Changing a nanobody against a flavin reductase-like protein

The binder covered a patch made of a short helix, neighbouring loops and beta strands on a flavin reductase-like domain-containing protein from Actinomycetota. This surface mixed nonpolar side chains with charged groups and exposed backbone.

Target sequence: MSDAAESPTNPQYFRKVFGHLPTGVVVVTGRSLDNELVGVTIGSFASISLDPPLAGFFIGRASRSWSLMAARGKFCANVLAASQTELCWRFAKDATAGTDGSDGSVGSRFDGLEVGVSANGSPVLPDVVATIDCDVHAVHSFGDHDLVVGSVTALRTLQTDVPAMVFVQGKTGDARIIL

Starting nanobody sequence: EVQLVESGGGLVQAGDSLRLSCTASGRLFSFSVYAWFRQAPGKEREFVSVIVWRNGITDYADSVRGRFSISADSAKNTVYLQMNSLKPEDTAVYYCAVIQFKPSDEGDSNGRYYHWGQGTQVTVSS

Numbering is sequential along each chain, not by an antibody scheme, and CDR1 to CDR3 are the nanobody's binding loops. Every structure and every effect on binding was computed, with nothing measured at the bench. All changes were in the binder, and each candidate was built from and compared with the running best, initially the starting design.

1. With p.Val52Asp in CDR2 and p.Pro103Thr in CDR3, the candidate ranked about level. Asp52 kept valine's contact with target Ser67 and added a hydrogen bond, while Thr103 only grazed target His140, where proline had rested. A gain may have offset a loss. Neither change was kept.

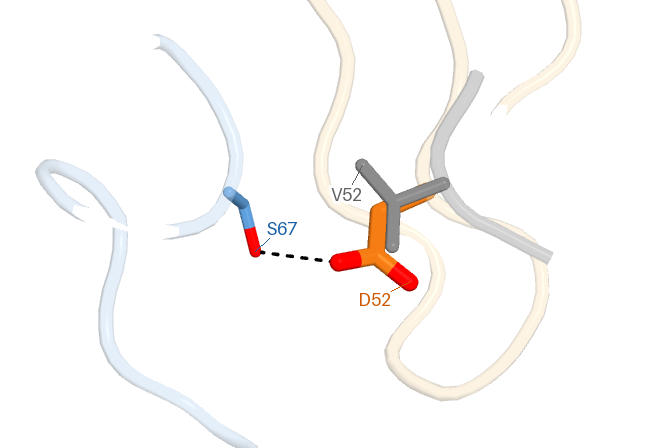
The p.Val52Asp change near target Ser67, with the old side chain gray, the new one orange and target residues blue. Dashes in these pictures mark polar contacts in a single prediction; the discussion ignores those that don't recur across predictions.

2. The predicted effect of p.Val33Tyr in CDR1 with p.Val52Asp was positive. Val33 had scarcely reached the target helix, whereas Tyr33 lay against its Ser67, Ala70 and Ala71 and hydrogen-bonded to the Ser67 backbone. Asp52 again bonded to Ser67. Small helix side chains leave room for a ring, so tyrosine plausibly helped, although it was not tested alone. Both changes entered the running best.

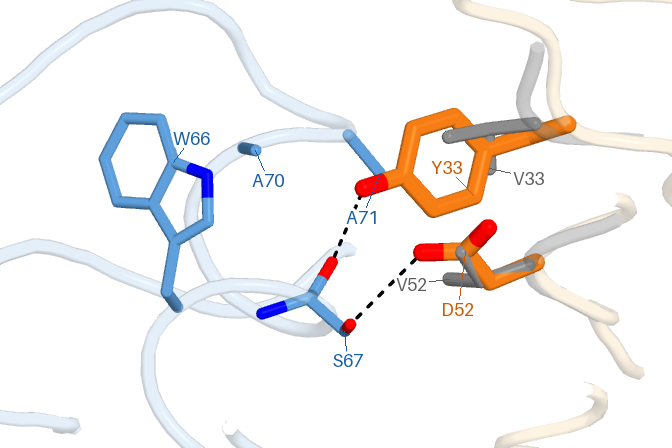
The p.Val33Tyr and p.Val52Asp changes beside target Trp66, Ser67, Ala70 and Ala71.

3. Two CDR3 changes, p.Ser104Asn and p.Tyr114Val, were favored by the calculation. Asn104 still touched target His137 but lacked serine's hydrogen bond. Tyr114 had grazed target Leu33, and Val114 made no lasting contact. Binder Ile99 newly met Leu33, but the contacts did not clearly explain the gain. This candidate became the running best.

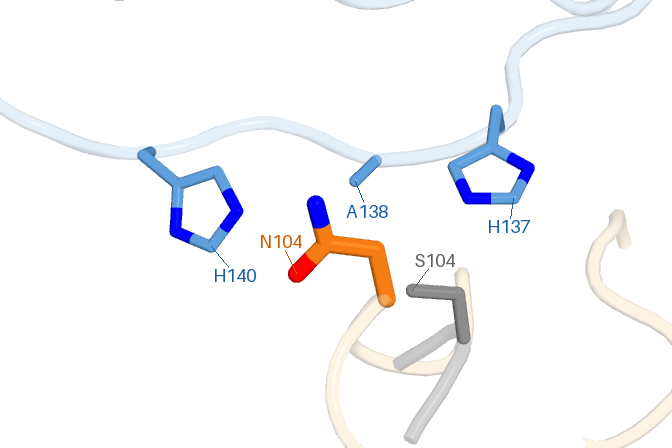
The p.Ser104Asn change with target His137, Ala138 and His140.

4. The CDR2 pair p.Asn55Glu and p.Asp59Glu ranked far lower. Asn55 had hydrogen-bonded to the backbone of target Arg61, while Asp59 had formed a salt bridge with target Arg64 and touched Leu68. No reliable binding arrangement emerged. Glutamate is longer than either residue and perhaps misplaced these polar groups.

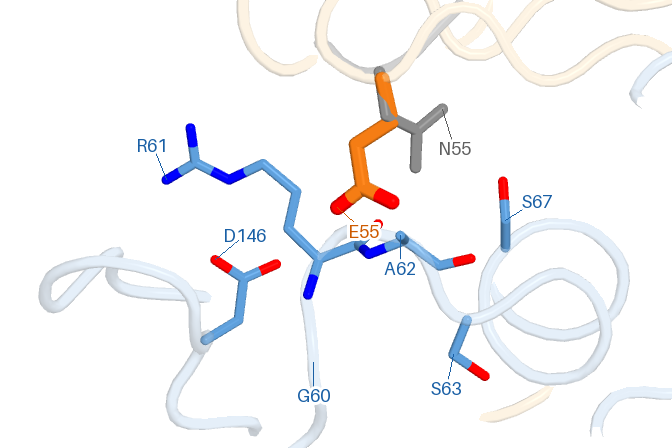
The p.Asn55Glu change laid onto the earlier pose, near target Arg61, Ser67 and Asp146.

5. Combining p.Tyr33Val with p.Val50Leu in CDR2 was inferior by the score. Valine at 33 surrendered the ring's hydrogen bond and most of its helix contact, and binder residue 50 switched from target Leu33 to Leu68. Poorer coverage of the helix was a likely cause, though leucine may have contributed.

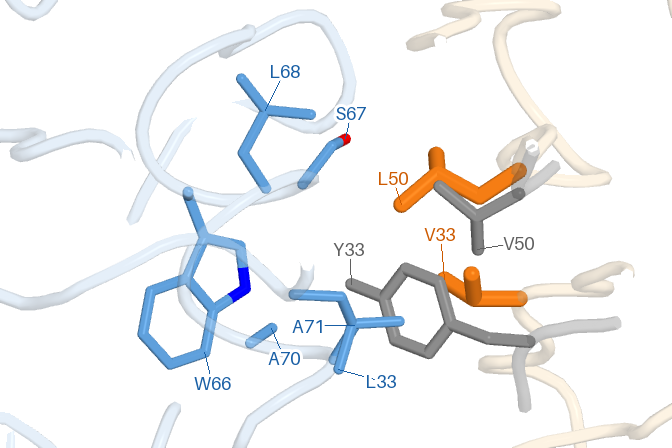
The p.Tyr33Val and p.Val50Leu changes among target Leu33, Ser67, Leu68, Ala70 and Ala71.

6. The calculation strongly disfavored p.Lys102Asp with p.Arg112Gln, both in CDR3. Lys102 had only brushed target His137 and Ala138, but Arg112 had hydrogen-bonded to the backbone of target Ala71 and Arg72. The complex could not be modelled confidently. Backbone carbonyls at a helix end suit a positive group, so losing arginine may have mattered.

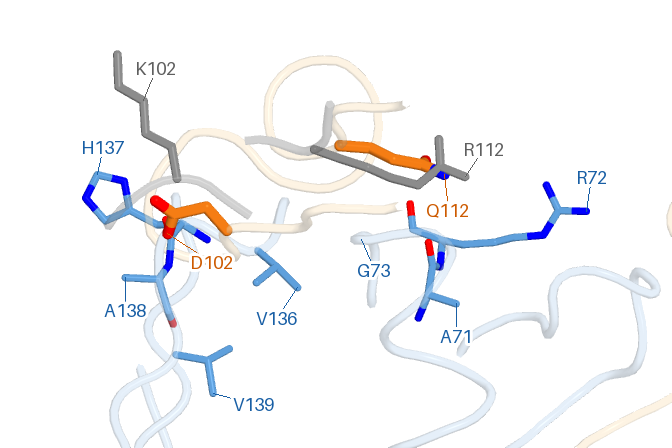
The p.Arg112Gln and p.Lys102Asp changes laid onto the earlier pose, near target Ala71, Arg72, His137 and Ala138.

7. Together, p.Tyr33Phe and p.Arg112Lys had an essentially neutral predicted effect. Phe33 covered the same three helix residues without tyrosine's hydrogen bond, and Lys112 kept the bond to the target Arg72 backbone but not to Ala71. The ring and the positive charge seemed more important than those two bonds. The running best stood.

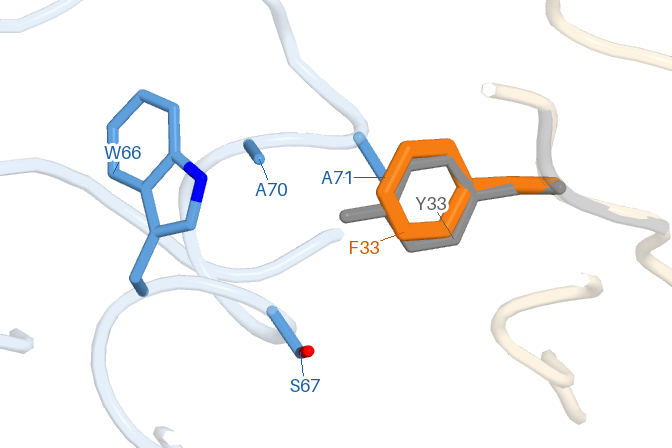
The p.Tyr33Phe change beside target Trp66, Ser67, Ala70 and Ala71.

8. For p.Phe31Asp in CDR1 with p.Asn104Glu, the predicted effect was negative. Phe31 had sat against target Ala70 and Val139, but Asp31 hardly reached Val139. Glu104 largely lost asparagine's contact with target His137, and binder Tyr33 lost its hydrogen bond. A small charged group was probably a poor cover for nonpolar surface.

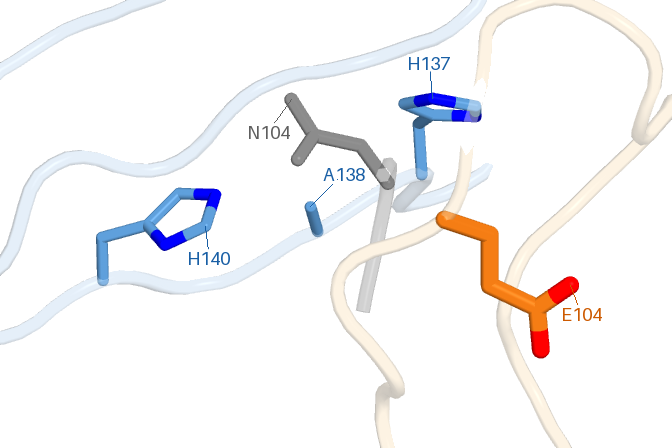
The p.Asn104Glu change with target His137, Ala138 and His140.

9. The candidate carrying p.Tyr33Ser and p.Arg112Gln was far inferior by the score. Ser33 kept only a faint touch on target Ala71. Gln112 bonded to the Ala71 backbone but lost contact with target Arg72. Both features preserved in candidate 7, ring and charge, were gone, and their shares of the loss could not be separated.

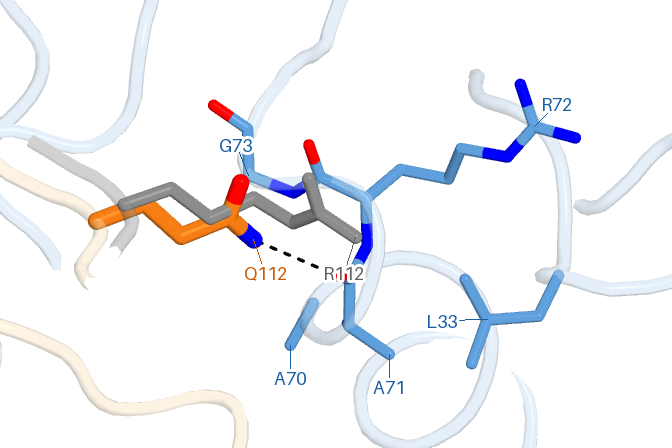
The p.Arg112Gln change near target Ala71, Arg72 and Gly73.

10. With p.Ile57Val in CDR2 and p.Asn110Arg in CDR3, the design ranked much lower. The shorter Val57 retained target Arg64 and Ser67 but lost Ala62, while residue 110 only skimmed target His137 before and after. Binder Tyr33 and Arg54 each lost a hydrogen bond, suggesting a wider shift, but the local differences hardly explained so large a drop.

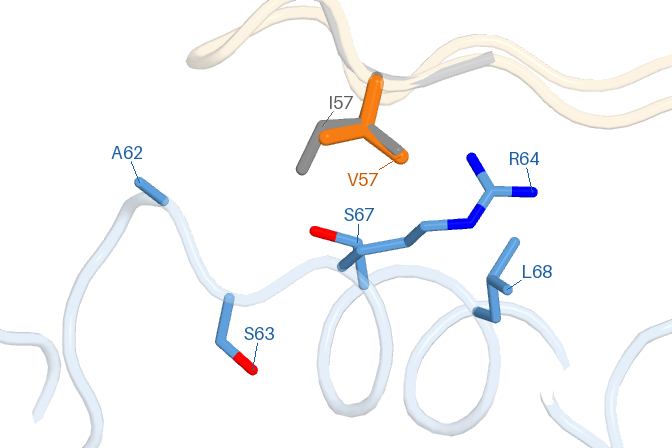
The p.Ile57Val change near target Ala62, Arg64 and Ser67.

11. The calculation disfavored p.Arg54Gly in CDR2 with p.Asn110Gln. Despite lying near the like-charged target Arg61, Arg54 had made a salt bridge with target Asp146 and a hydrogen bond to Ser141. Glycine made neither. Gln110 gained contact with target His137 and binder Phe31 spread onto the strands, apparently without compensating, while binder Tyr33 left Ser67.

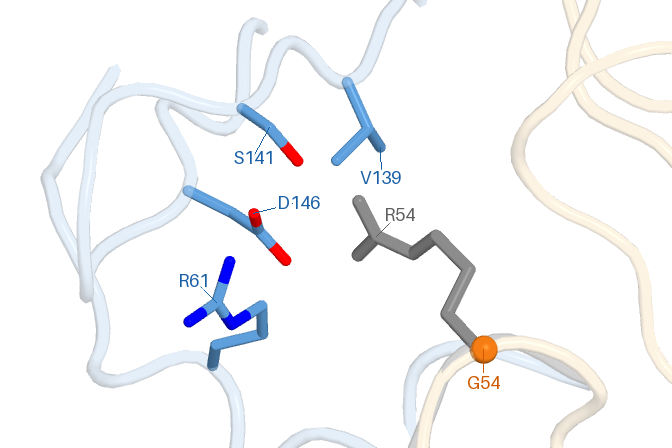
The p.Arg54Gly change with target Arg61, Val139, Ser141 and Asp146.

12. In CDR3, p.Ile99Asp with p.Phe101Arg had a strongly negative predicted effect. Ile99 had leaned on target Leu33, and Phe101 on target Gly73 and Val136. The candidate yielded no trustworthy pose, possibly because burying charges against nonpolar surface is costly.

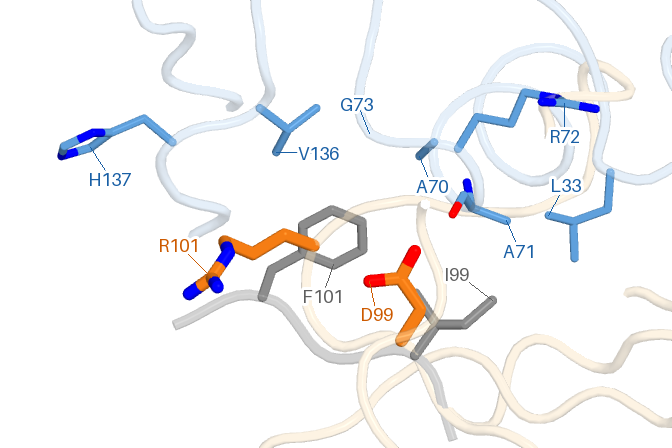
The p.Phe101Arg and p.Ile99Asp changes laid onto the earlier pose, near target Leu33, Gly73 and Val136.

13. Pairing p.Asn55Ser with p.Phe101His was markedly inferior by the score. The shorter Ser55 lost the bond to the target Arg61 backbone. His101 kept target Val136, exchanged Gly73 for Val139 and bonded to the Ala70 backbone. The lost bond, the more polar ring or both could have been responsible.

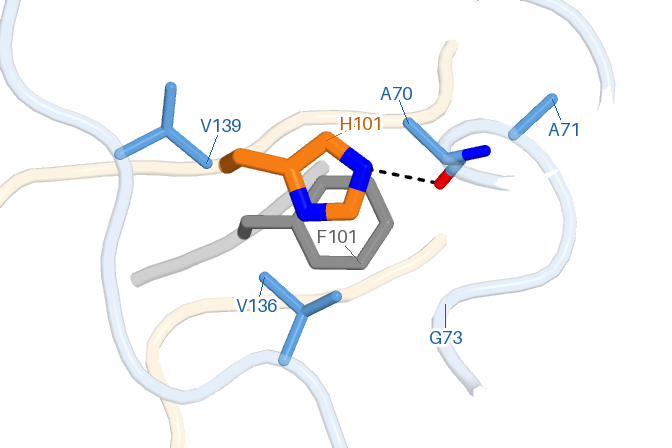
The p.Phe101His change among target Ala70, Gly73, Val136 and Val139.

14. The changes p.Tyr33Trp and p.Ile99Met were heavily disfavored by the calculation. Tyr33 had fitted against the target helix and Ile99 against target Leu33, but their replacements gave no dependable model. Tryptophan may have been too bulky, or flexible methionine a poor substitute for branched isoleucine.

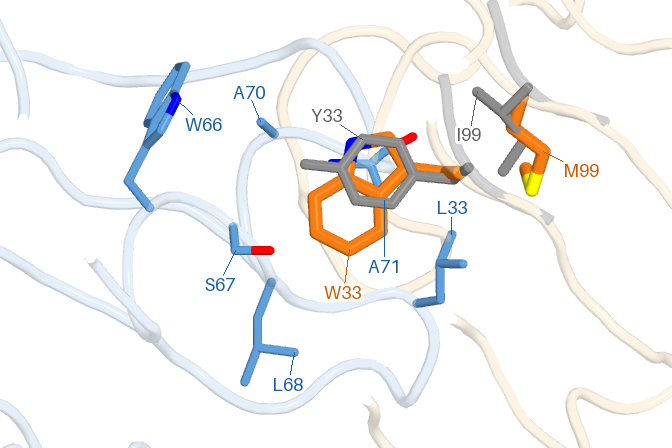
The p.Tyr33Trp and p.Ile99Met changes laid onto the earlier pose, near target Leu33, Ser67, Ala70 and Ala71.

15. A candidate with p.Arg54Asp and p.Asn55Met ranked far lower, and its placement on the target was uncertain. Aspartate would be expected to repel target Asp146, arginine's former partner, and methionine could not reproduce asparagine's side-chain hydrogen bonding beside target Arg61.

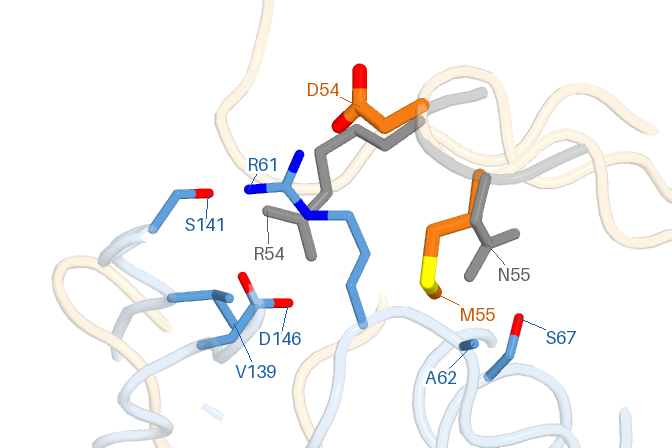
The p.Arg54Asp and p.Asn55Met changes laid onto the earlier pose, near target Arg61, Ser141 and Asp146.

The best design overall was candidate 3, carrying p.Val33Tyr, p.Val52Asp, p.Ser104Asn and p.Tyr114Val. It ranked far higher than the start, with a confidently predicted interface.

Final nanobody sequence: EVQLVESGGGLVQAGDSLRLSCTASGRLFSFSYYAWFRQAPGKEREFVSVIDWRNGITDYADSVRGRFSISADSAKNTVYLQMNSLKPEDTAVYYCAVIQFKPNDEGDSNGRYVHWGQGTQVTVSS

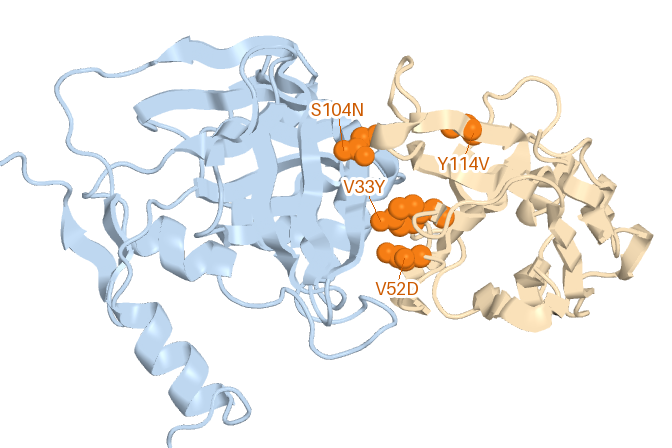
The final complex, with the target pale blue, the binder pale orange and side chains differing from the start as orange spheres.

Because changes came in pairs, preferences at single positions remained inferences. The predictions favored tyrosine or phenylalanine at binder position 33 over the target helix, with nonpolar Phe31, Val50, Ile57, Ile99 and Phe101 on the surrounding surface. They also favored well-placed polar groups: Asp52 at target Ser67, Arg54 at target Asp146, Asn55 at the target Arg61 backbone, Asp59 at target Arg64, and arginine or lysine at 112 by the helix end. They argued against small residues or tryptophan at binder position 33, charges at 31, 99 or 101, loss of positive charge at 54 or 112, and replacement of Asn55.